# A nanobody against archaeal translation initiation factor 2 subunit beta

The surface covered by this nanobody is a patch of cysteine-bearing loops, bordered by charged side chains, on archaeal translation initiation factor 2 subunit beta. All structures and effects on binding described here are computed predictions, not measurements.

Target sequence: MTKSDYENLLDRIKDKLGDTDNESQTRFELPVVDVMWEGQKTFLRNFSEFPKILRRDPQKVLQYLSKEFAVPAEMQGDKAMFVGRRAPDDFTRLFQIYVKDYLECTTCKSPDTKILKENRISFLICEACGAKSTLKGKYA

Starting binder sequence: QLQLVESGGGLVQAGGSLRLSCTASGSAYRMGWFRQGPGKEREFVAVIIISRSATYYVDSVKGRFTISRDNAKNTLYLQMNSLKSEDTAVYYCAAAYEKTGKFDYWGKGTRVTVSS

Predicted starting complex, target first:
């Protein structure tokens, strides 16, 4: 995976929003969760939007949700299925925590970060200010 | 070779304002300000990501300092308001061509002294 792929995604988001130049309003906002229940299962129908916006590995994001809910989960195309009925607000809260704990730089709060693993330690690397910090989480 | 020249430092009373400038010989992906106070290590102050004009600040200056850039003049600014004695430092302009890692290019610094 190269940095040019990442920069291309940011450019495409900017192009799609080209009627405004207020980057703080459009640069990073979490999507509204789209949750449906079928029996005793929960489907996050727009799951794939979250790893894209977060610029994170979809499997790692799924593992985070599965662990926090303590239930099995799987990807199904753009959707994710979770065992049990889970409220939409629970997903929203978990994504907000994810952003705070695993996305935002601890020095400058920029969401422009990546995770690197060195010697079994995961680090959060800020692409805005250059800070490097240790991630405590098991799901990074 | 990217060259950075800071200006605008000086002596100012607490509560006052100062505007720092940094003229760059070329473009970069991100530019920022760092400072080094007496007996302290260099610390991050503010950064701007050039392609999208996104700005980020260390918490201690948020709301008081504003980073900005004049693209036509290739000049980076730091507007410093409500200055405190803790802001006394040599301020360095920095730039990076790459999105990753440390800043590669540094100016020689401009001194800011805030008297009480």
């Amino acid at each position: 995976m190269t940095k040019s792929d990442y920069e291309n995604l940011l450019d495409r988001i900017k192009d799609k929003l080209g009627d405004t130049d207020n980057e703080s309003q459009t640069r990073f906002e979490l999507p509204v969760v789209d949750v449906m229940w079928e029996g005793q299962k929960t489907f996050l129908r727009n799951f794939s939007e979250f790893p894209k916006i977060l610029r994170r590995d979809p499997q790692k994001v799924l593992q985070y949700l599965s662990k926090e809910f303590a239930v099995p989960a799987e990807m199904q195309g753009d959707k994710a299925m979770f065992v049990g009925r889970r409220a939409p607000d629970d997903f929203t809260r978990l994504f907000q925590i994810y952003v705070k704990d695993y996305l935002e730089c601890t020095t400058c709060k920029s969401p422009d970060t990546k995770i690197l693993k060195e010697n079994r330690i995961s680090f959060l690397i800020c692409e805005a200010c250059g800070a490097k910090s240790t991630l405590k989480g098991k799901y990074a | 070779q990217l060259q950075l020249v800071e200006s605008g430092g000086g002596l100012v009373q607490a509560g006052g304002s100062l505007r720092l400038s940094c003229t760059a010989s070329g473009s970069a992906y991100r530019m920022g300000w760092f400072r080094q106070g007496p007996g302290k290590e260099r610390e991050f102050v503010a950064v701007i990501i050039i392609s999208r004009s996104a700005t980020y600040y260390v918490d201690s200056v948020k709301g008081r300092f504003t980073i900005s850039r004049d693209n036509a003049k290739n000049t980076l600014y730091l507007q410093m308001n409500s200055l405190k004695s803790e802001d006394t430092a040599v301020y360095y302009c920095a730039a990076a061509y790459e999105k990753t890692g440390k800043f590669d290019y540094w100016g020689k610094g401009t001194r800011v002294t805030v008297s009480s």

Residues are numbered sequentially along each chain, not by an antibody scheme. In the starting model, the 116-residue binder lies mainly across two target segments, Thr107 to Asp112 and Glu127 to Cys129. Each design makes one edit to the template, the best binder so far, and is compared with it.

## 1. Ala54 to Lys

Changing binder Ala54 to Lys pushes predicted binding downward. The alanine only grazes target Arg27, and with lysine the binder has no reliably modeled placement. A long, positive side chain beside an arginine may bring repulsion or crowding, although neither can be confirmed without a dependable pose. The template keeps alanine.

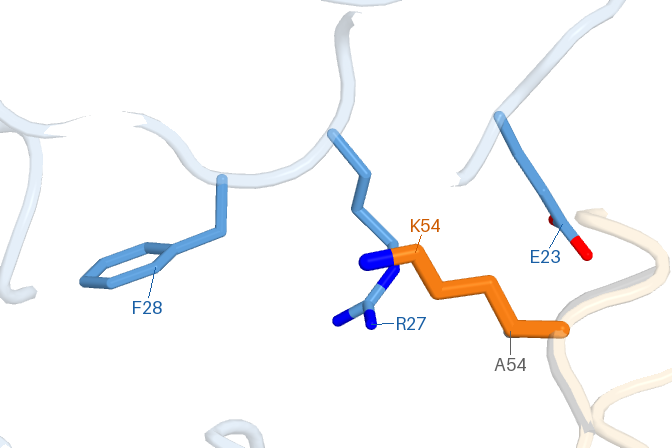
Ala54 to Lys on the template's pose, with the old side chain in gray, the new one in orange, and target Glu23, Arg27 and Phe28 in blue. Throughout, dashed lines are the polar contacts of just the one model drawn; the description keeps to bonds found in a majority of the models.

## 2. Lys99 to Phe

The binder with Lys99 changed to Phe should bind the target less avidly than the template. The lysine makes marginal contact with target Glu127, while the phenylalanine design cannot be docked with confidence. An aromatic ring is plausibly a poorer neighbor for this acidic residue than a flexible, positive chain. Lysine stays.

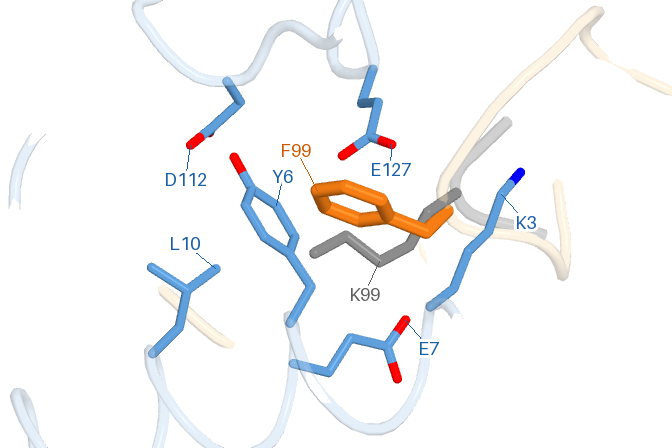
Lys99 to Phe on the template's pose, with target residues including Tyr6, Leu10, Asp112 and Glu127.

## 3. Lys99 to Arg

The modeled complex suggests that changing binder Lys99 to Arg leaves binding about the same. The pose shifts, but arginine brushes target Glu127 much as lysine does. Taken with the phenylalanine result, this suggests that the position suits a positive side chain of either shape. The template is unchanged.

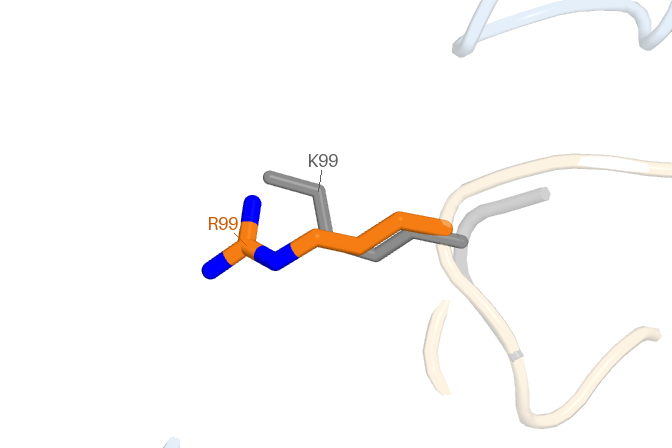
Lys99 to Arg on the variant's pose, with no target residue near enough to be drawn.

## 4. Tyr56 to Met

Replacing binder Tyr56 with Met sends predicted binding sharply downward. The tyrosine hydrogen-bonds to target Arg27 and rests against that residue, Cys108, Ser110, Pro111 and Ala128, so it spans both main segments of the site. The methionine design has no trustworthy pose. Its narrow, flexible chain probably cannot reproduce the broad face of the ring, and it lacks the hydroxyl. Tyrosine is retained.

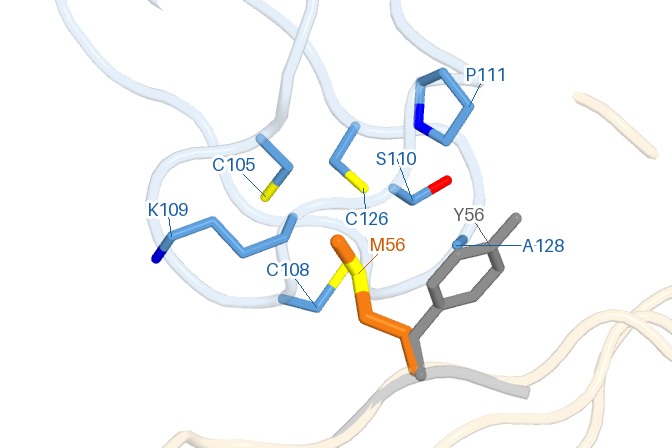
Tyr56 to Met on the template's pose, with target residues including Cys108, Ser110, Pro111 and Ala128.

## 5. Tyr56 to Leu

With Tyr56 changed to Leu, the binder is expected to hold the target far less avidly than the template does. The tyrosine's contacts across the two segments give way to an uncertain placement, and the edit is dropped. Leucine is hydrophobic, but it is shorter and not flat, which suggests that hydrophobicity alone is insufficient here.

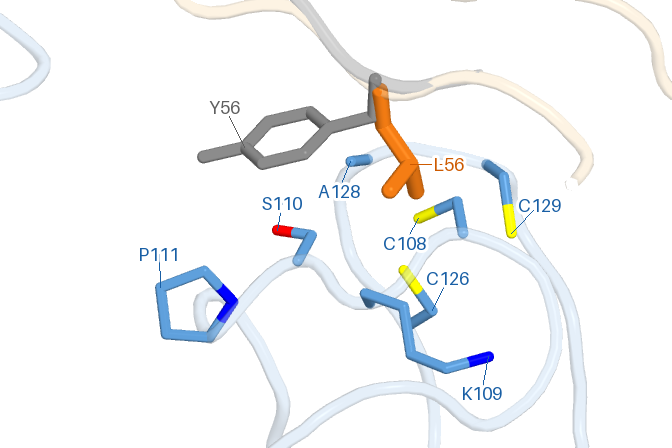
Tyr56 to Leu on the template's pose, with target residues including Cys108, Pro111, Ala128 and Cys129.

## 6. Val47 to Ile

Modeling suggests that changing binder Val47 to Ile greatly loosens binding. Valine sits against target Ala128, whereas the isoleucine design yields no convincing complex. The edit adds just one methylene group and preserves the branched, nonpolar character. A likely reading is that the fit around Ala128 leaves no spare room. Valine stays.

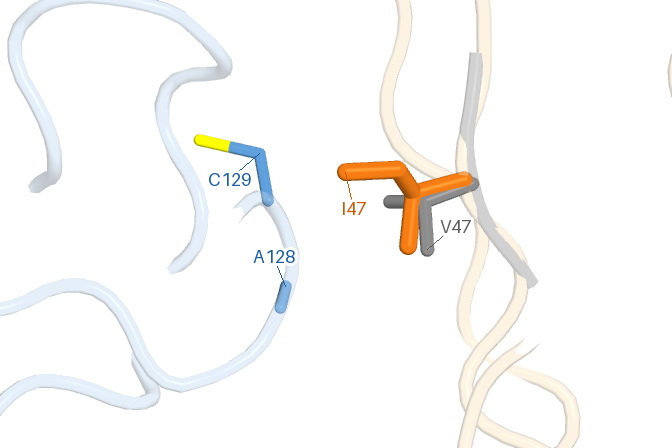
Val47 to Ile on the template's pose, beside target Ala128 and Cys129.

## 7. Tyr56 to Trp

The binder edit Tyr56 to Trp lowers predicted binding. No reliable pose shows whether tryptophan can take over the tyrosine's contacts around target Pro111 and Ala128. The penalty is smaller than with methionine or leucine, so an aromatic face may preserve part of the fit, even if the larger ring system matches the site imperfectly. The template keeps tyrosine.

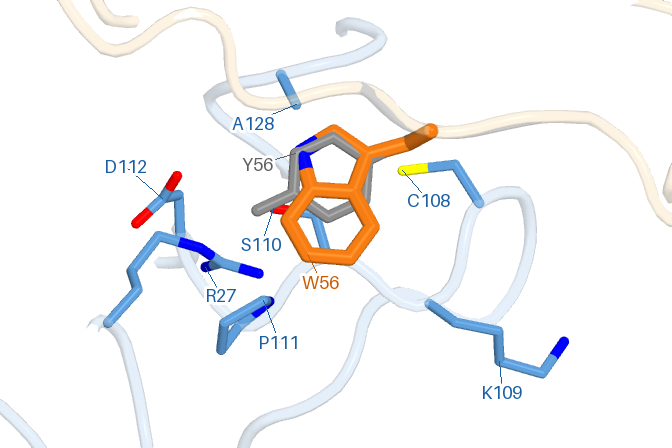
Tyr56 to Trp on the template's pose, with target residues including Arg27, Ser110, Pro111 and Ala128.

## 8. Gly101 to Pro

The binder with Gly101 changed to Pro is predicted to bind more avidly than the template. Glycine only skims target Gly130; in the shifted pose, proline lies against Ile125 on a target strand. Its ring offers nonpolar surface to a nonpolar partner and also restricts the binder's backbone, and either effect could contribute. This design becomes the template.

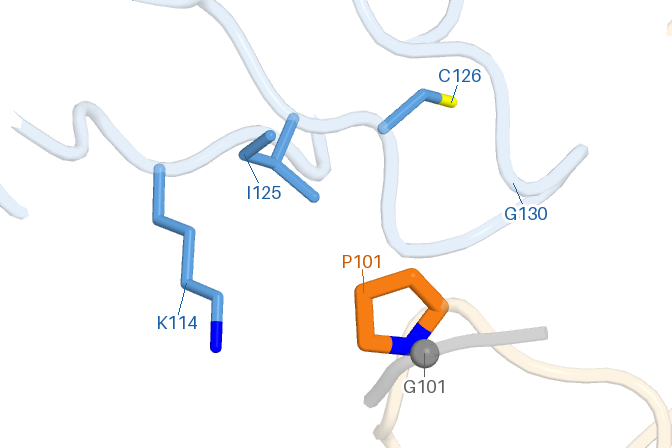
Gly101 to Pro on the variant's pose, with target Lys114, Ile125, Cys126 and Gly130.

## 9. Lys99 to Arg

In the modeled complex of the Pro101 template, changing binder Lys99 to Arg does not appreciably alter binding. Lysine has only a glancing contact with target Glu127. After a shift in pose, arginine forms salt bridges with target Asp112 and Glu127, but also approaches the positive Arg55. Repulsion and the cost of shedding water may offset the attraction. Lysine is kept.

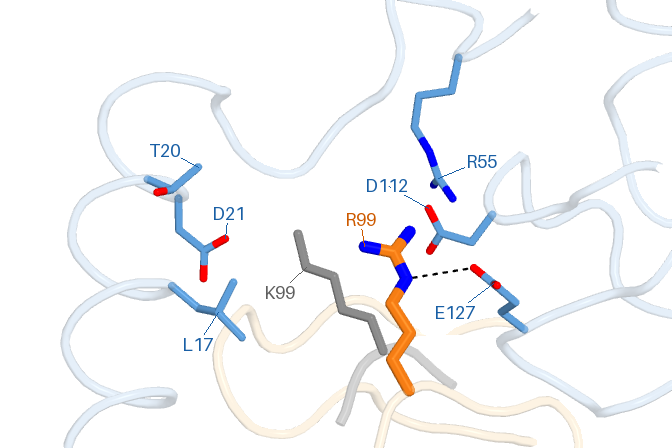
Lys99 to Arg, with target residues including Arg55, Asp112 and Glu127.

## 10. Tyr56 to Ile

Changing binder Tyr56 to Ile drives computed binding steeply downward. In this template the tyrosine no longer hydrogen-bonds to target Arg27, but it still covers Cys108, Ser110, Pro111 and Ala128. The isoleucine design cannot be placed reliably and is set aside. Because the loss is large even without that hydrogen bond at stake, the ring's packing appears to be the main contribution.

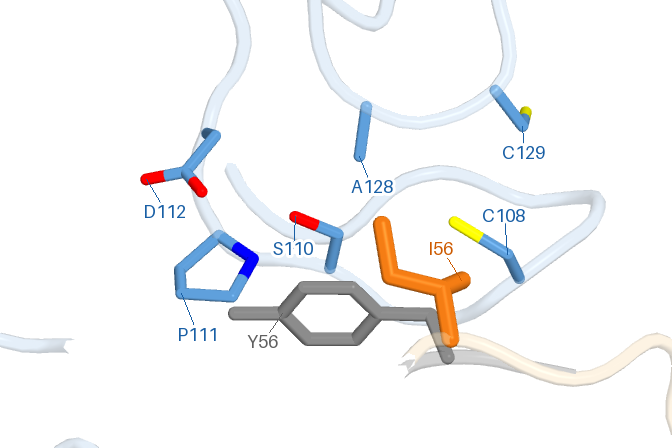
Tyr56 to Ile on the template's pose, with target residues including Cys108, Ser110, Pro111 and Ala128.

## 11. Tyr97 to Arg

With Tyr97 changed to Arg, the binder should bind about as avidly as the template. Tyrosine just reaches target Glu7, and arginine finds no lasting partner in the shifted pose. Little contact is lost and none is gained at this position, in keeping with the neutral outcome. The edit is not carried forward.

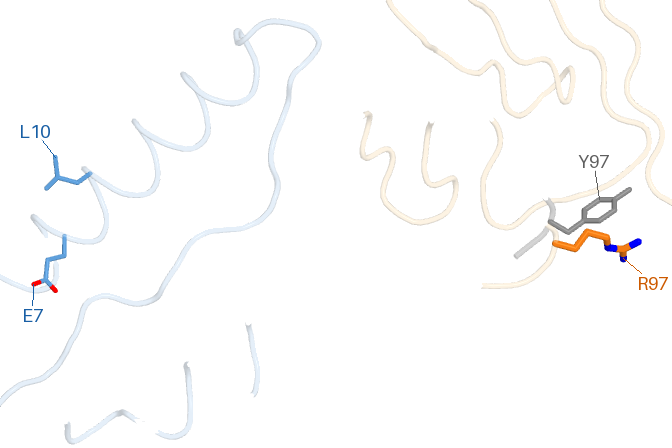
Tyr97 to Arg, with target Glu7 and Leu10.

## 12. Phe103 to Val

The prediction for binder Phe103 to Val is much looser binding. Phenylalanine presses against target Cys129, and with valine the binder's position becomes uncertain. Aromatic rings pack well against polarizable sulfur, and valine is probably too short to fill the same space. Phenylalanine stays.

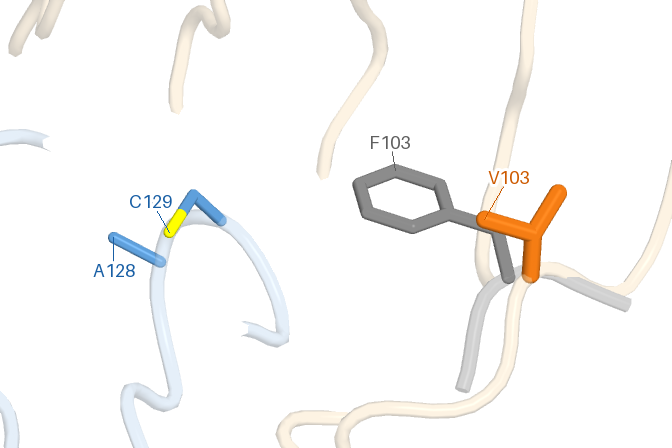
Phe103 to Val, with target Ala128 and Cys129.

## 13. Arg30 to Lys

Changing binder Arg30 to Lys pushes predicted binding upward. In the template, arginine hydrogen-bonds to the backbone of target Glu127 and leans on Ala128. Lysine hydrogen-bonds to the backbone of both, perhaps because its compact ammonium group fits between neighboring carbonyls better than a broad guanidinium does.

The pose also moves: binder Pro101 gains contact with target Glu127, while binder Phe44 loses contact with target Thr107. The benefit may therefore extend beyond the edited position. This design, carrying Lys30 and Pro101, becomes the template.

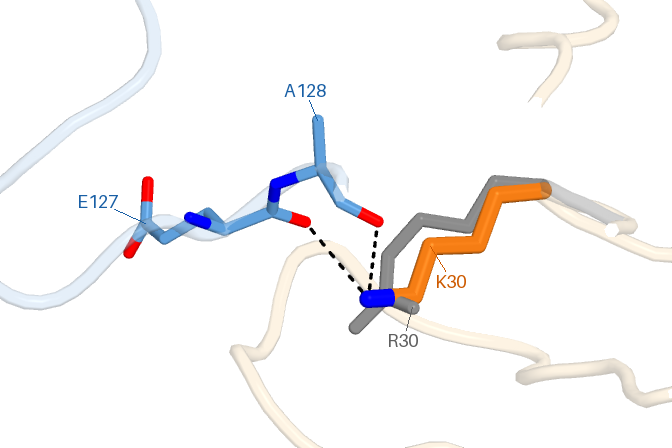
Arg30 to Lys on the variant's pose, with target Glu127 and Ala128.

## 14. Val47 to Trp

The binder with Val47 changed to Trp is expected to bind far less avidly than the template. Valine again rests on target Ala128, and the tryptophan design gives no dependable arrangement of the two chains. As with isoleucine, added bulk probably keeps the binder from seating against this loop. Valine is retained.

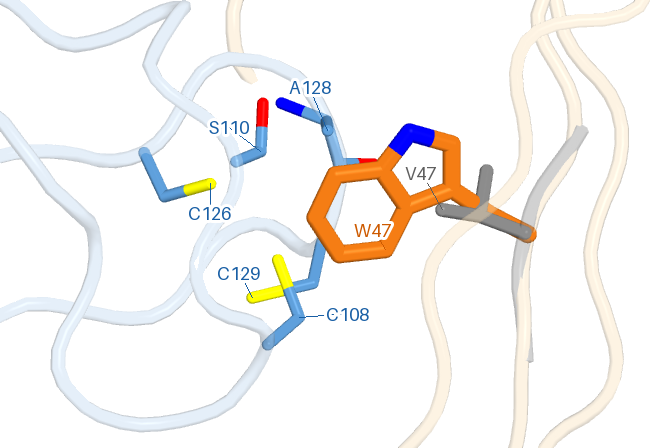
Val47 to Trp on the template's pose, with target residues including Cys108, Ala128 and Cys129.

## 15. Tyr97 to Arg

The modeled complex suggests that binder Tyr97 to Arg, made on the template containing Lys30, tightens binding. Neither side chain has a persistent contact with the target. The pose shifts, and binder Arg52 loses its salt bridge with target Asp112, so the contacts do not explain the gain. The same edit is neutral in design 11, which suggests that its effect depends on the surrounding sequence. Arg97 joins the template.

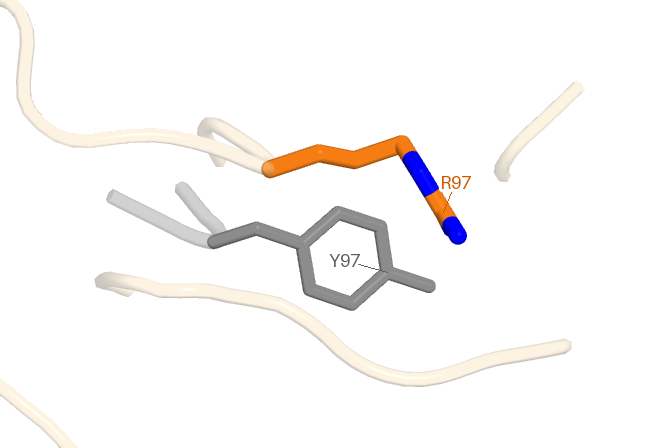
Tyr97 to Arg, with no target residue near enough to be drawn.

## 16. Ser53 to Gly

Changing binder Ser53 to Gly leaves predicted binding essentially where it is. Serine has no stable target contact, and glycine comes only fleetingly against target Glu23. The position seems peripheral to recognition, and the template keeps serine.

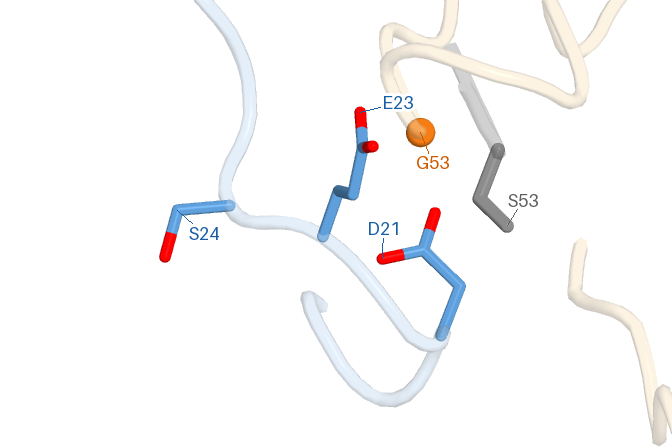
Ser53 to Gly, with target Asp21, Glu23 and Ser24.

## The resulting complex

The best binder overall is design 15, which combines Arg30 to Lys, Tyr97 to Arg and Gly101 to Pro. It is predicted to bind far better than the starting binder, and its interface is modeled with moderate confidence.

Final binder sequence: QLQLVESGGGLVQAGGSLRLSCTASGSAYKMGWFRQGPGKEREFVAVIIISRSATYYVDSVKGRFTISRDNAKNTLYLQMNSLKSEDTAVYYCAAAREKTPKFDYWGKGTRVTVSS

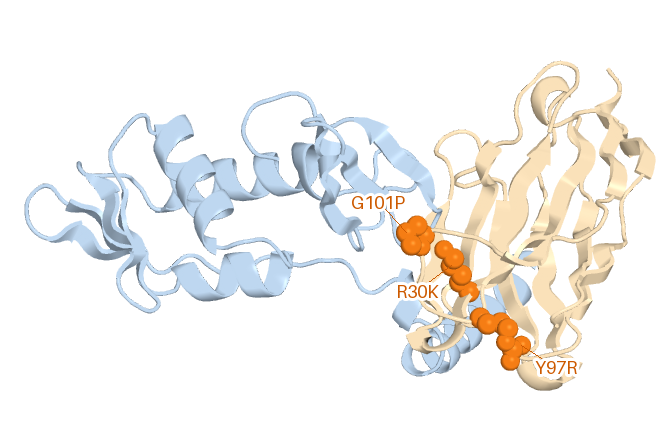
The whole final complex, with the target in pale blue, the binder in pale orange, and the side chains that differ from the start as orange spheres.

## What this target wants from a binder

The predictions favor close packing around target Cys108, Pro111, Ala128 and Cys129. Binder position 56 does best with tyrosine, whose ring spans both loops. Position 103 favors phenylalanine against Cys129, and position 47 favors the compact valine against Ala128. Binder Phe44 and Ile49 extend this packing, and binder Asp59 pairs with target Lys109, although no edit tests these three.

Around that center, the models favor lysine at binder position 30, bonded to the target backbone at Glu127 and Ala128, and proline at 101, against target Ile125 and Glu127. Position 99 accepts lysine or arginine near target Asp112 and Glu127. Arginine at 97 is favored once Lys30 is present, for reasons the contacts leave open.

The predictions argue most strongly against replacing the rings at binder positions 56 and 103 with aliphatic chains, and against enlarging Val47. They also disfavor tryptophan at 56, phenylalanine at 99, and lysine at 54, beside target Arg27.